The target is the UPF0235 protein DRR06_00145 from a Gammaproteobacteria bacterium: MRHYSWRQDTLLIYCHIQPNAAHSAIVGLYNERLKIRISAVATEGAANSCLVKYLAAQFGVPKNRVELIKGLTSRQKTIAITMPIKLPEQASIARA

The starting binder is a 116-residue nanobody: EVKLVESGGGLVQPGGSLRLSCAASGSISPFRAMGWYRQTPGKQRDLVADIFLLGYTDYGDSVKGRFTISRDNTKNTVYLQMNSLKPEDTAVYYCYGEDDYGKKYWGQGTQVTVSS

Backbone model:
């Protein structure tokens, strides 16, 4: 199983989120998911907002191209990123 | 008080088309996701299609290529264009919306019947 898939120009990322971190960071792979530390408290509103902002910056797109698809209240989330400009090396994602 | 109101259901011949609409009233902001499920008697509700605020869509396997979901966020309304209808599409179609807190809202359902 892979931690990402492509649907035309949209990247789907299957993540495991660790909130309450000192800094937001893409850590690497964990249980076939992309592990991401988020520097927000564990409330889903704060963590989700921080995650969207962080991924937008990392993949070089405005926030309105980053959308939480599954796992709104779960640490296991699916994120859609439309037409990412950059692919961070730590994410281990190849272009389609 | 948030209410979802479906319209556009009815009786149609195989191969025909219908367009469903669902408007949310009483909502203070657009839903993060809106969509359609359908249910035949004695079965669970199955996903037909959903659409997210930023345009990500997902479709049930049996309707891909035949149905198209869209939304108008300014009217908090979702539409389902159903083409090439088949008898197996006969069901009650339920509109749903999900808010930013994960709460789901359901419409009352609208009957779609595909019969010669």

The nanobody initially sits against target strand residues Arg7, Leu12 and Glu67 to Ile69, mainly through its CDR2 loop, while CDR1 also reaches target loop residue Leu72. Numbering runs sequentially along each chain, and residues belong to the binder unless marked as the target's. Every structure and effect on binding here is a computer prediction, not a measurement. Each trial makes its swaps in the working design, the best one so far.

Q: How would binding shift with p.Tyr56Val and p.Tyr101Trp? In CDR2, Tyr56 hydrogen-bonds to target Arg7 and lies against target Arg7, Leu12 and Ile69. In CDR3, Tyr101 only grazes target Leu72 and Thr73.

A: It would likely weaken, so the starting design stays. The variant cannot be placed reliably on the target. Valine may be too short to replace the tyrosine ring, though either swap could be responsible.

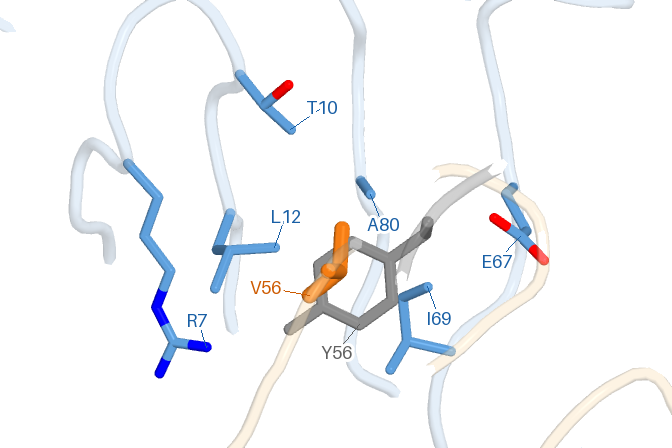
The p.Tyr56Val swap, with the old side chain gray, the new one orange, and target residues including Arg7, Leu12 and Ile69 blue. In every panel, a dashed line is a polar contact in that particular model; the text follows the consensus of the predictions, so the two can differ.

Q: Do p.Phe52Trp, p.Leu54Ser and p.Asp100Tyr help or harm binding? In CDR2, Phe52 rests on target Glu67 and Ile69, while Leu54 contacts target Asn64 and Glu67, its backbone hydrogen-bonding to the latter. Asp100 in CDR3 brushes target Leu72.

A: They are predicted to harm it and are dropped. No dependable arrangement emerges. Tryptophan might crowd the strand, and serine offers less packing surface than leucine.

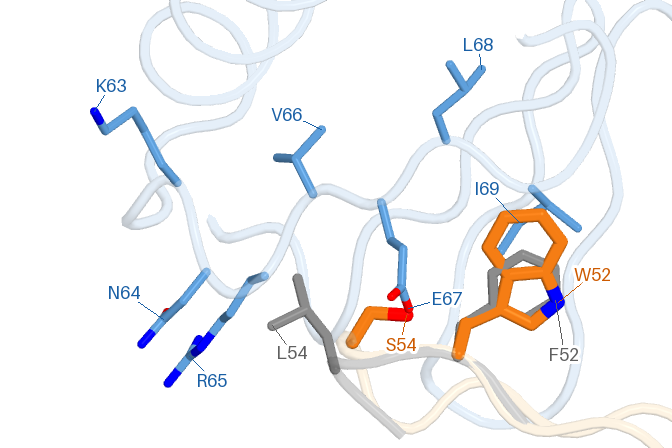
Swaps p.Leu54Ser and p.Phe52Trp, overlaid on the earlier pose near target Asn64, Glu67 and Ile69.

Q: With p.Phe52Thr, p.Gly55Lys and p.Tyr56Asp, would the binder hold on more firmly? Both CDR2 rings touch target Ile69, while Gly55 hardly meets target Glu67.

A: No, probably less firmly, and the working design stands. The variant's position is uncertain, but trading two rings for small polar groups plausibly leaves hydrophobic target Leu12 and Ile69 poorly covered.

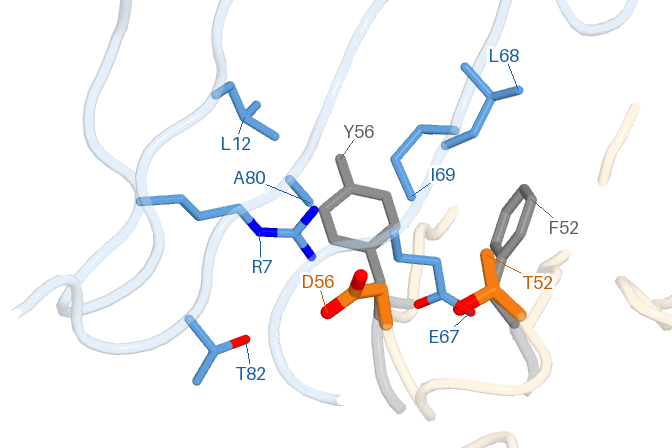
Swaps p.Tyr56Asp and p.Phe52Thr, overlaid on the earlier pose near target Arg7, Leu12 and Ile69.

Q: Is a variant with p.Phe52Tyr, p.Tyr96Glu and p.Asp100Lys a stronger binder? Phe52 lies against target Glu67 and Ile69. In CDR3, Tyr96 has no steady partner and Asp100 skims target Leu72.

A: Yes, it is predicted to be far stronger, and it becomes the working design. The binder shifts, and target Lys70 gains a salt bridge to Glu96, a hydrogen bond from framework Tyr37, and packing from Ala33 and Tyr52. Tyr52 and Arg32 lean on target Ile69, while Lys100 only skims target Leu72. Leu53 and Leu54 lose their backbone bonds to target Glu67, and Leu54 leaves target Asn64. Surrounding the lysine's hydrocarbon stem and charged tip probably outweighs those losses, though no single swap can take the credit.

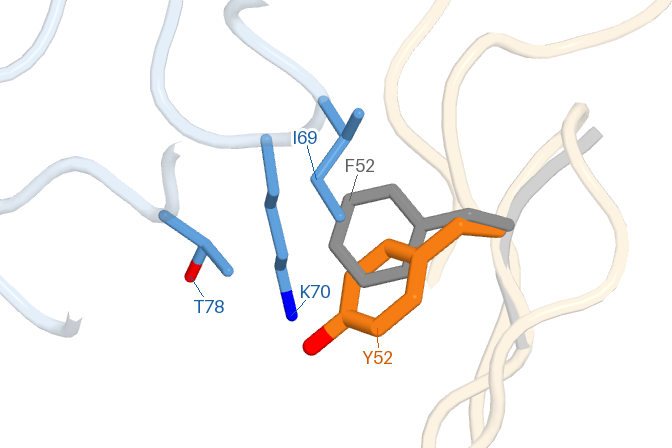
The p.Phe52Tyr swap near target Ile69, Lys70 and Thr78, with the old binder overlaid on the new pose.

Q: What would p.Asp50Val, p.Tyr56Thr and p.Glu98Trp do to binding? Asp50 in CDR2 forms a salt bridge with target Lys70. Tyr56 now covers target Arg7, Thr10 and Leu12, hydrogen-bonding to the threonine. Glu98 in CDR3 lies along target Lys70 and Gly71 and hydrogen-bonds to the backbone of target Gly71 and Leu72.

A: It would likely weaken sharply, so none is kept. No convincing complex forms in the prediction, perhaps because two acids near the target's lysine give way to hydrophobic groups.

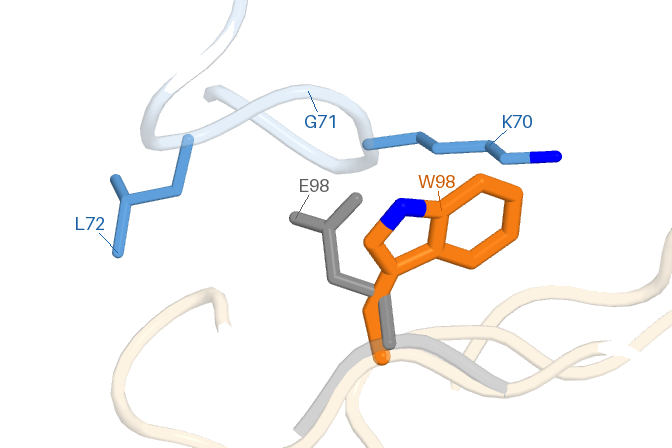
The p.Glu98Trp swap, overlaid on the earlier pose beside target Lys70, Gly71 and Leu72.

Q: Plainly put, do p.Tyr52Glu and p.Asp58Trp help or harm? Tyr52 sits on target Ile69 and Lys70. Asp58 in CDR2 pairs with the charge of target Arg7, and both touches and hydrogen-bonds to target Tyr14.

A: They harm predicted binding greatly and are discarded. The new contacts cannot be trusted, but glutamate seems a poor partner for isoleucine, and tryptophan cannot supply a salt bridge.

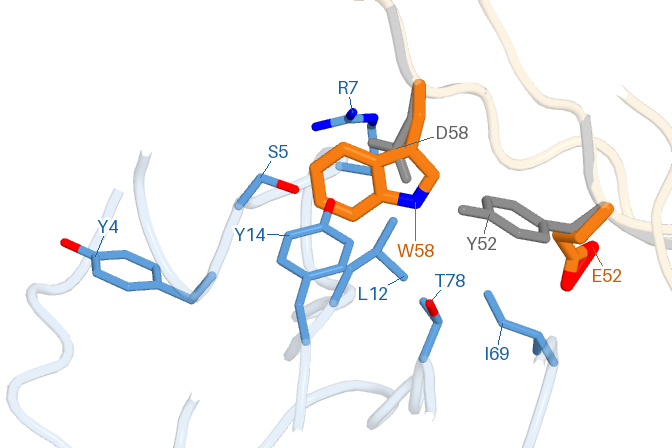
Swaps p.Asp58Trp and p.Tyr52Glu, overlaid on the earlier pose near target Arg7, Tyr14 and Ile69.

Q: Would p.Asp58Ile and p.Glu98Asn give a firmer hold? Asp58 engages target Arg7 and Tyr14, and Glu98 bonds to the target backbone at Gly71 and Leu72.

A: No, the expected hold is much looser, and the working design stays. The binder finds no clear placement. Isoleucine lacks the charge to pair with arginine, and the shorter asparagine may not reach the loop.

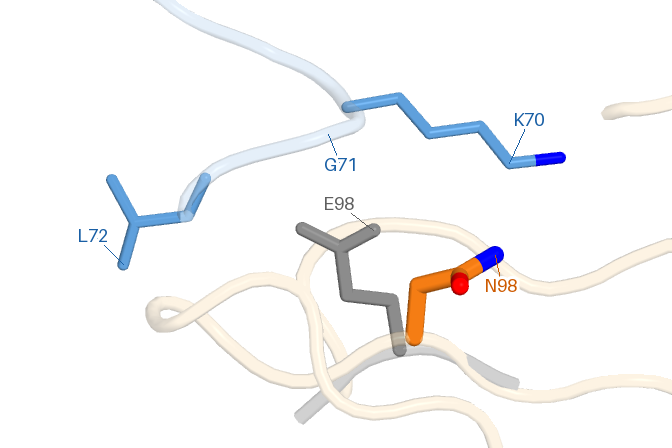
The p.Glu98Asn swap, overlaid on the earlier pose by target Lys70, Gly71 and Leu72.

Q: Do p.Arg32Met and p.Asp50Glu make a stronger binder? Arg32 in CDR1 hydrogen-bonds to the backbone of target Leu68 and rests against target Ile69 and Leu72. Asp50 pairs with target Lys70.

A: No, a far weaker one is predicted, with no settled position, and both are dropped. Methionine cannot reproduce arginine's hydrogen bond, while glutamate keeps the charge but may carry it too far out.

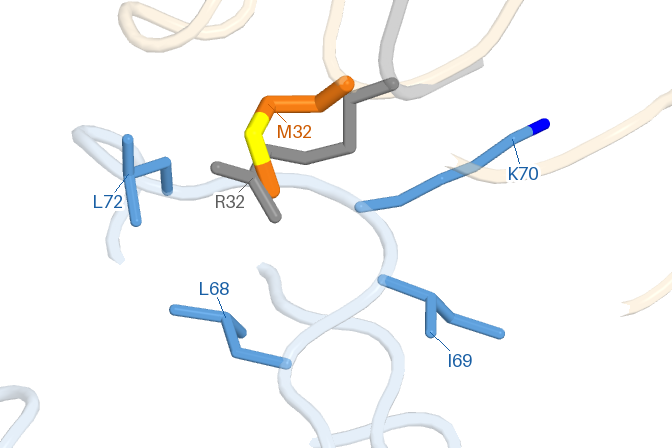
The p.Arg32Met swap beside target Leu68, Ile69 and Leu72.

Q: How would binding respond to p.Arg32Ile, p.Tyr56Asn and p.Gly102Asn? Arg32 bonds to target Leu68, Tyr56 covers target Arg7, Thr10 and Leu12, and the backbone of Gly102 in CDR3 hydrogen-bonds to target Thr73.

A: It would probably fall steeply, so nothing carries forward. The geometry is unresolved, but disturbing contacts in all three loops at once may leave too little support.

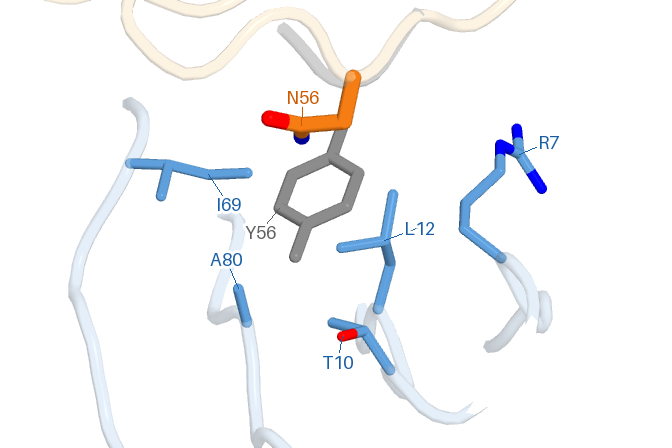
The p.Tyr56Asn swap, overlaid on the earlier pose near target Arg7, Thr10 and Leu12.

Q: Are p.Tyr52Phe, p.Leu54Ser and p.Glu96Tyr helpful or harmful? Tyr52 contacts target Ile69 and Lys70, Leu54 touches target Glu67, and Glu96 forms a salt bridge with target Lys70.

A: Very harmful to predicted binding, so they are set aside. The variant has no reliable pose. Two swaps restore starting residues, which suggests that Tyr52, Glu96 or both matter, although the serine clouds that reading.

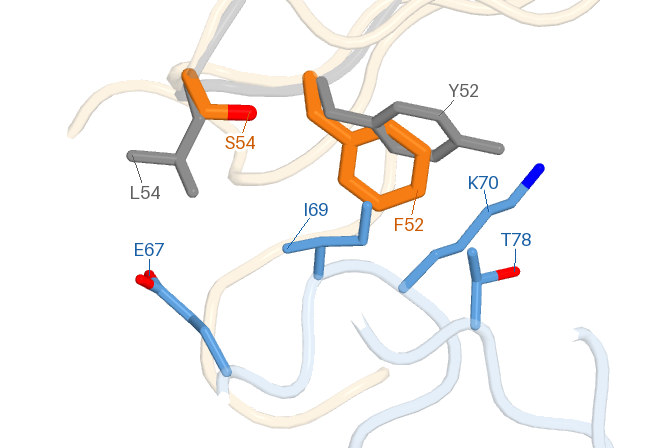
Swaps p.Tyr52Phe and p.Leu54Ser, overlaid on the earlier pose near target Glu67, Ile69 and Lys70.

Q: Would the binder grip more firmly with p.Arg32Val and p.Tyr101Lys? Arg32 spans target Leu68, Ile69 and Leu72, whereas Tyr101 merely brushes target Glu44, Leu72 and Thr73.

A: No, much less firmly by prediction, and neither is kept. Its placement is doubtful. Every trial replacing Arg32 with a hydrophobic residue has fared badly, hinting that its reach and hydrogen bond count, though none changes it alone.

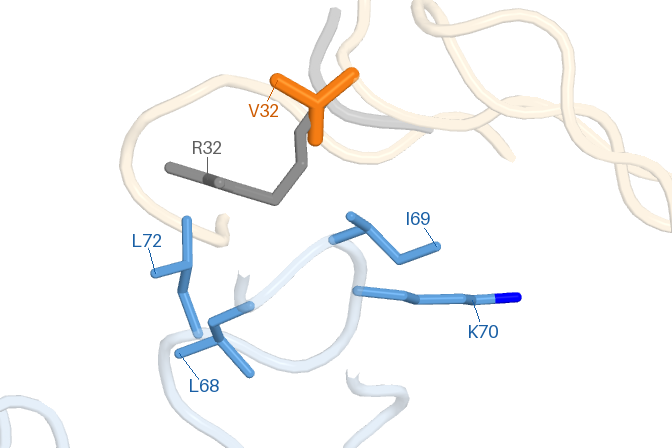
The p.Arg32Val swap beside target Leu68, Ile69 and Leu72.

Q: Is the variant with p.Asp58Trp and p.Glu98Trp stronger than the working design? Asp58 holds target Arg7 and Tyr14, and Glu98 follows the target from Lys70 to Leu72.

A: No, it is computed to be far weaker and is discarded. No trustworthy interface appears. Bulky, neutral rings probably cannot stand in for acids that accept hydrogen bonds.

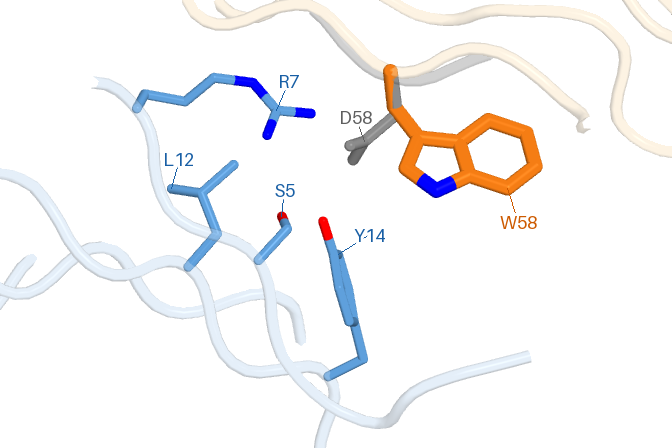
The p.Asp58Trp swap, overlaid on the earlier pose near target Arg7, Leu12 and Tyr14.

Q: Does combining p.Glu98Leu with p.Gly102Leu help or harm? Both CDR3 residues hydrogen-bond to the target loop, Glu98 at target Gly71 and Leu72, and Gly102 at target Thr73.

A: It harms modelled binding severely, leaving the working design unchanged. The binder cannot be positioned with confidence. Leucine's side chain cannot make glutamate's hydrogen bonds, and replacing glycine may crowd or stiffen CDR3.

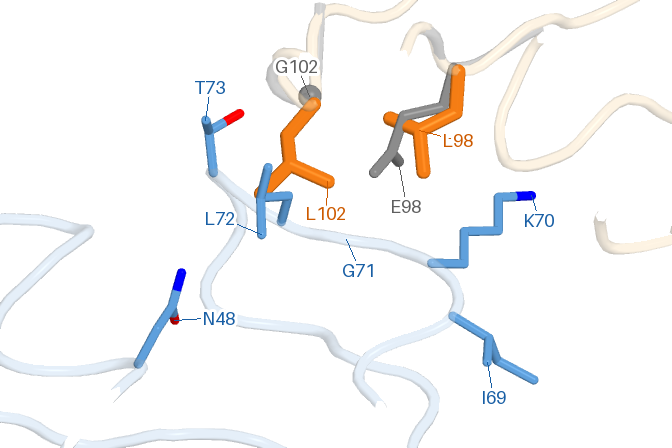
Swaps p.Glu98Leu and p.Gly102Leu, overlaid on the earlier pose along target Gly71, Leu72 and Thr73.

Q: How would binding change with p.Leu54Arg and p.Tyr59Phe in CDR2? Leu54 rests against target Glu67, and Tyr59 has no lasting target contact.

A: It would probably strengthen, and both swaps join the working design. Arg54 forms a salt bridge with target Glu67, while Phe59 still lacks a steady partner. The charge pair is a plausible cause, though an indirect effect of Phe59 remains possible.

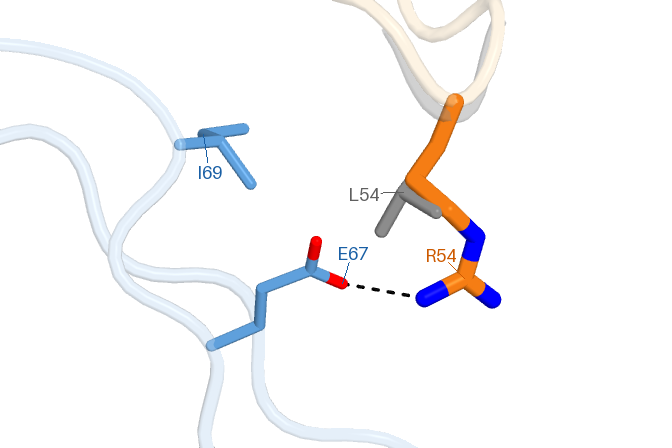
The p.Leu54Arg swap beside target Glu67 and Ile69.

Q: Would p.Ala33Val and p.Arg54Pro tighten the hold? Ala33 in CDR1 touches target Lys70, and Arg54 pairs with target Glu67.

A: Yes, a firmer hold is predicted, and both carry forward. Val33 still meets target Lys70, while Pro54 gives up the salt bridge and settles on target Ile69. Tyr52 adds contact with target Thr78, and Asp50 stops packing against target Lys70 but keeps its salt bridge. Closer hydrophobic fit, perhaps with a stiffer CDR2, may more than repay the lost charge pair.

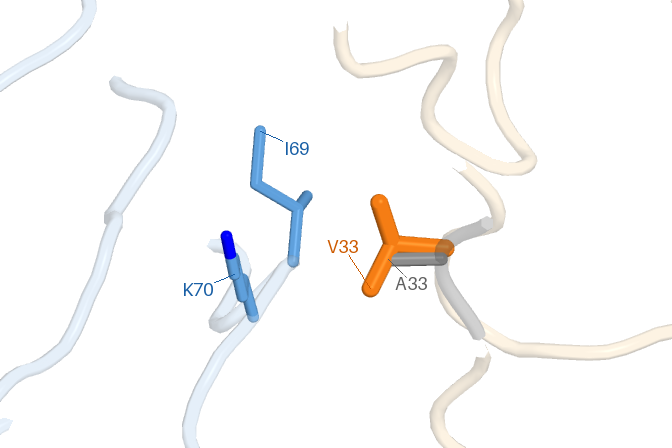
The p.Ala33Val swap beside target Ile69 and Lys70.

Q: Is the binder stronger with p.Tyr56Phe and p.Asp58Phe? Tyr56 lies across target Arg7, Thr10 and Leu12, and Asp58 bonds to target Arg7 and Tyr14.

A: No, it is predicted to be much weaker, with no dependable pose, and the swaps are dropped. Because position 56 keeps its ring, losing the acid at 58 seems the likelier cause, although the missing hydroxyl could contribute.

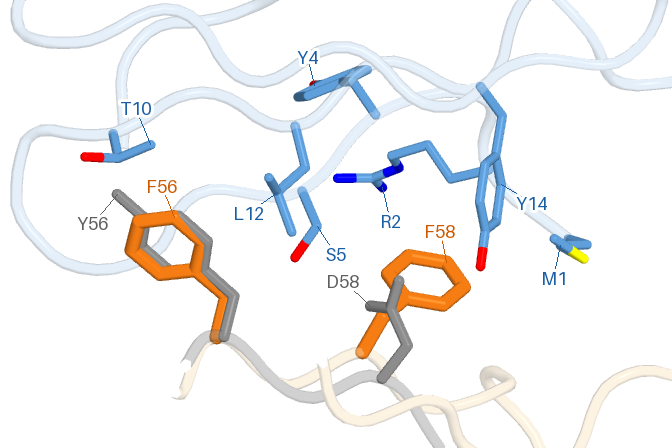
Swaps p.Tyr56Phe and p.Asp58Phe near target Thr10, Leu12 and Tyr14.

The best design overall comes from the fifteenth trial and carries p.Ala33Val, p.Phe52Tyr, p.Leu54Pro, p.Tyr59Phe, p.Tyr96Glu and p.Asp100Lys. It has a confidently modelled interface and is predicted to bind far better than the start.

Its sequence is: EVKLVESGGGLVQPGGSLRLSCAASGSISPFRVMGWYRQTPGKQRDLVADIYLPGYTDFGDSVKGRFTISRDNTKNTVYLQMNSLKPEDTAVYYCEGEDKYGKKYWGQGTQVTVSS

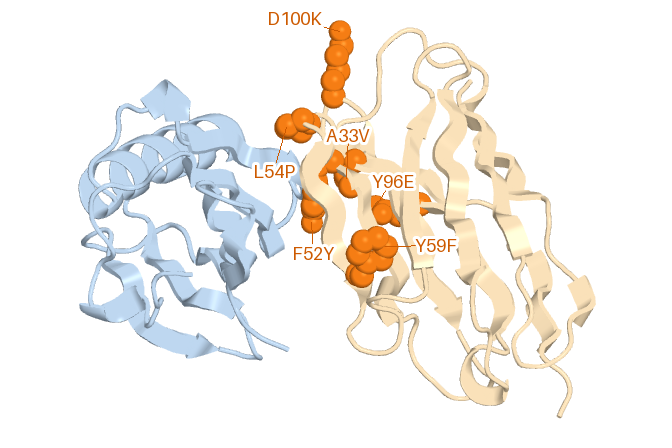
The final complex, with the target pale blue, the binder pale orange, and side chains that differ from the start as orange spheres.

The predictions favor a binder that surrounds target Lys70, with an acid at 50, a hydrogen-bonding tyrosine at 37, and packing from Val33 and Tyr52. Glu96 arrives with the large gain, although its salt bridge is not among the final model's main contacts. Neighboring target Ile69 suits the hydrocarbon surfaces of Tyr52, Pro54 and Arg32, and that arginine also bonds to the target backbone.

On one flank, the predictions favor a ring at 56, a backbone hydrogen bond from Thr57 to target Arg7, and aspartate at 58 facing target Arg7 and Tyr14. On the other, they favor Glu98 and Gly102 along the target loop from Gly71 to Thr73. Since every trial combines swaps, lessons about single positions remain inferences. With that caution, the predictions argue against hydrophobic replacements for Arg32, Asp58 or Glu98, small or acidic residues in place of the rings at 52 and 56, and added bulk at 102.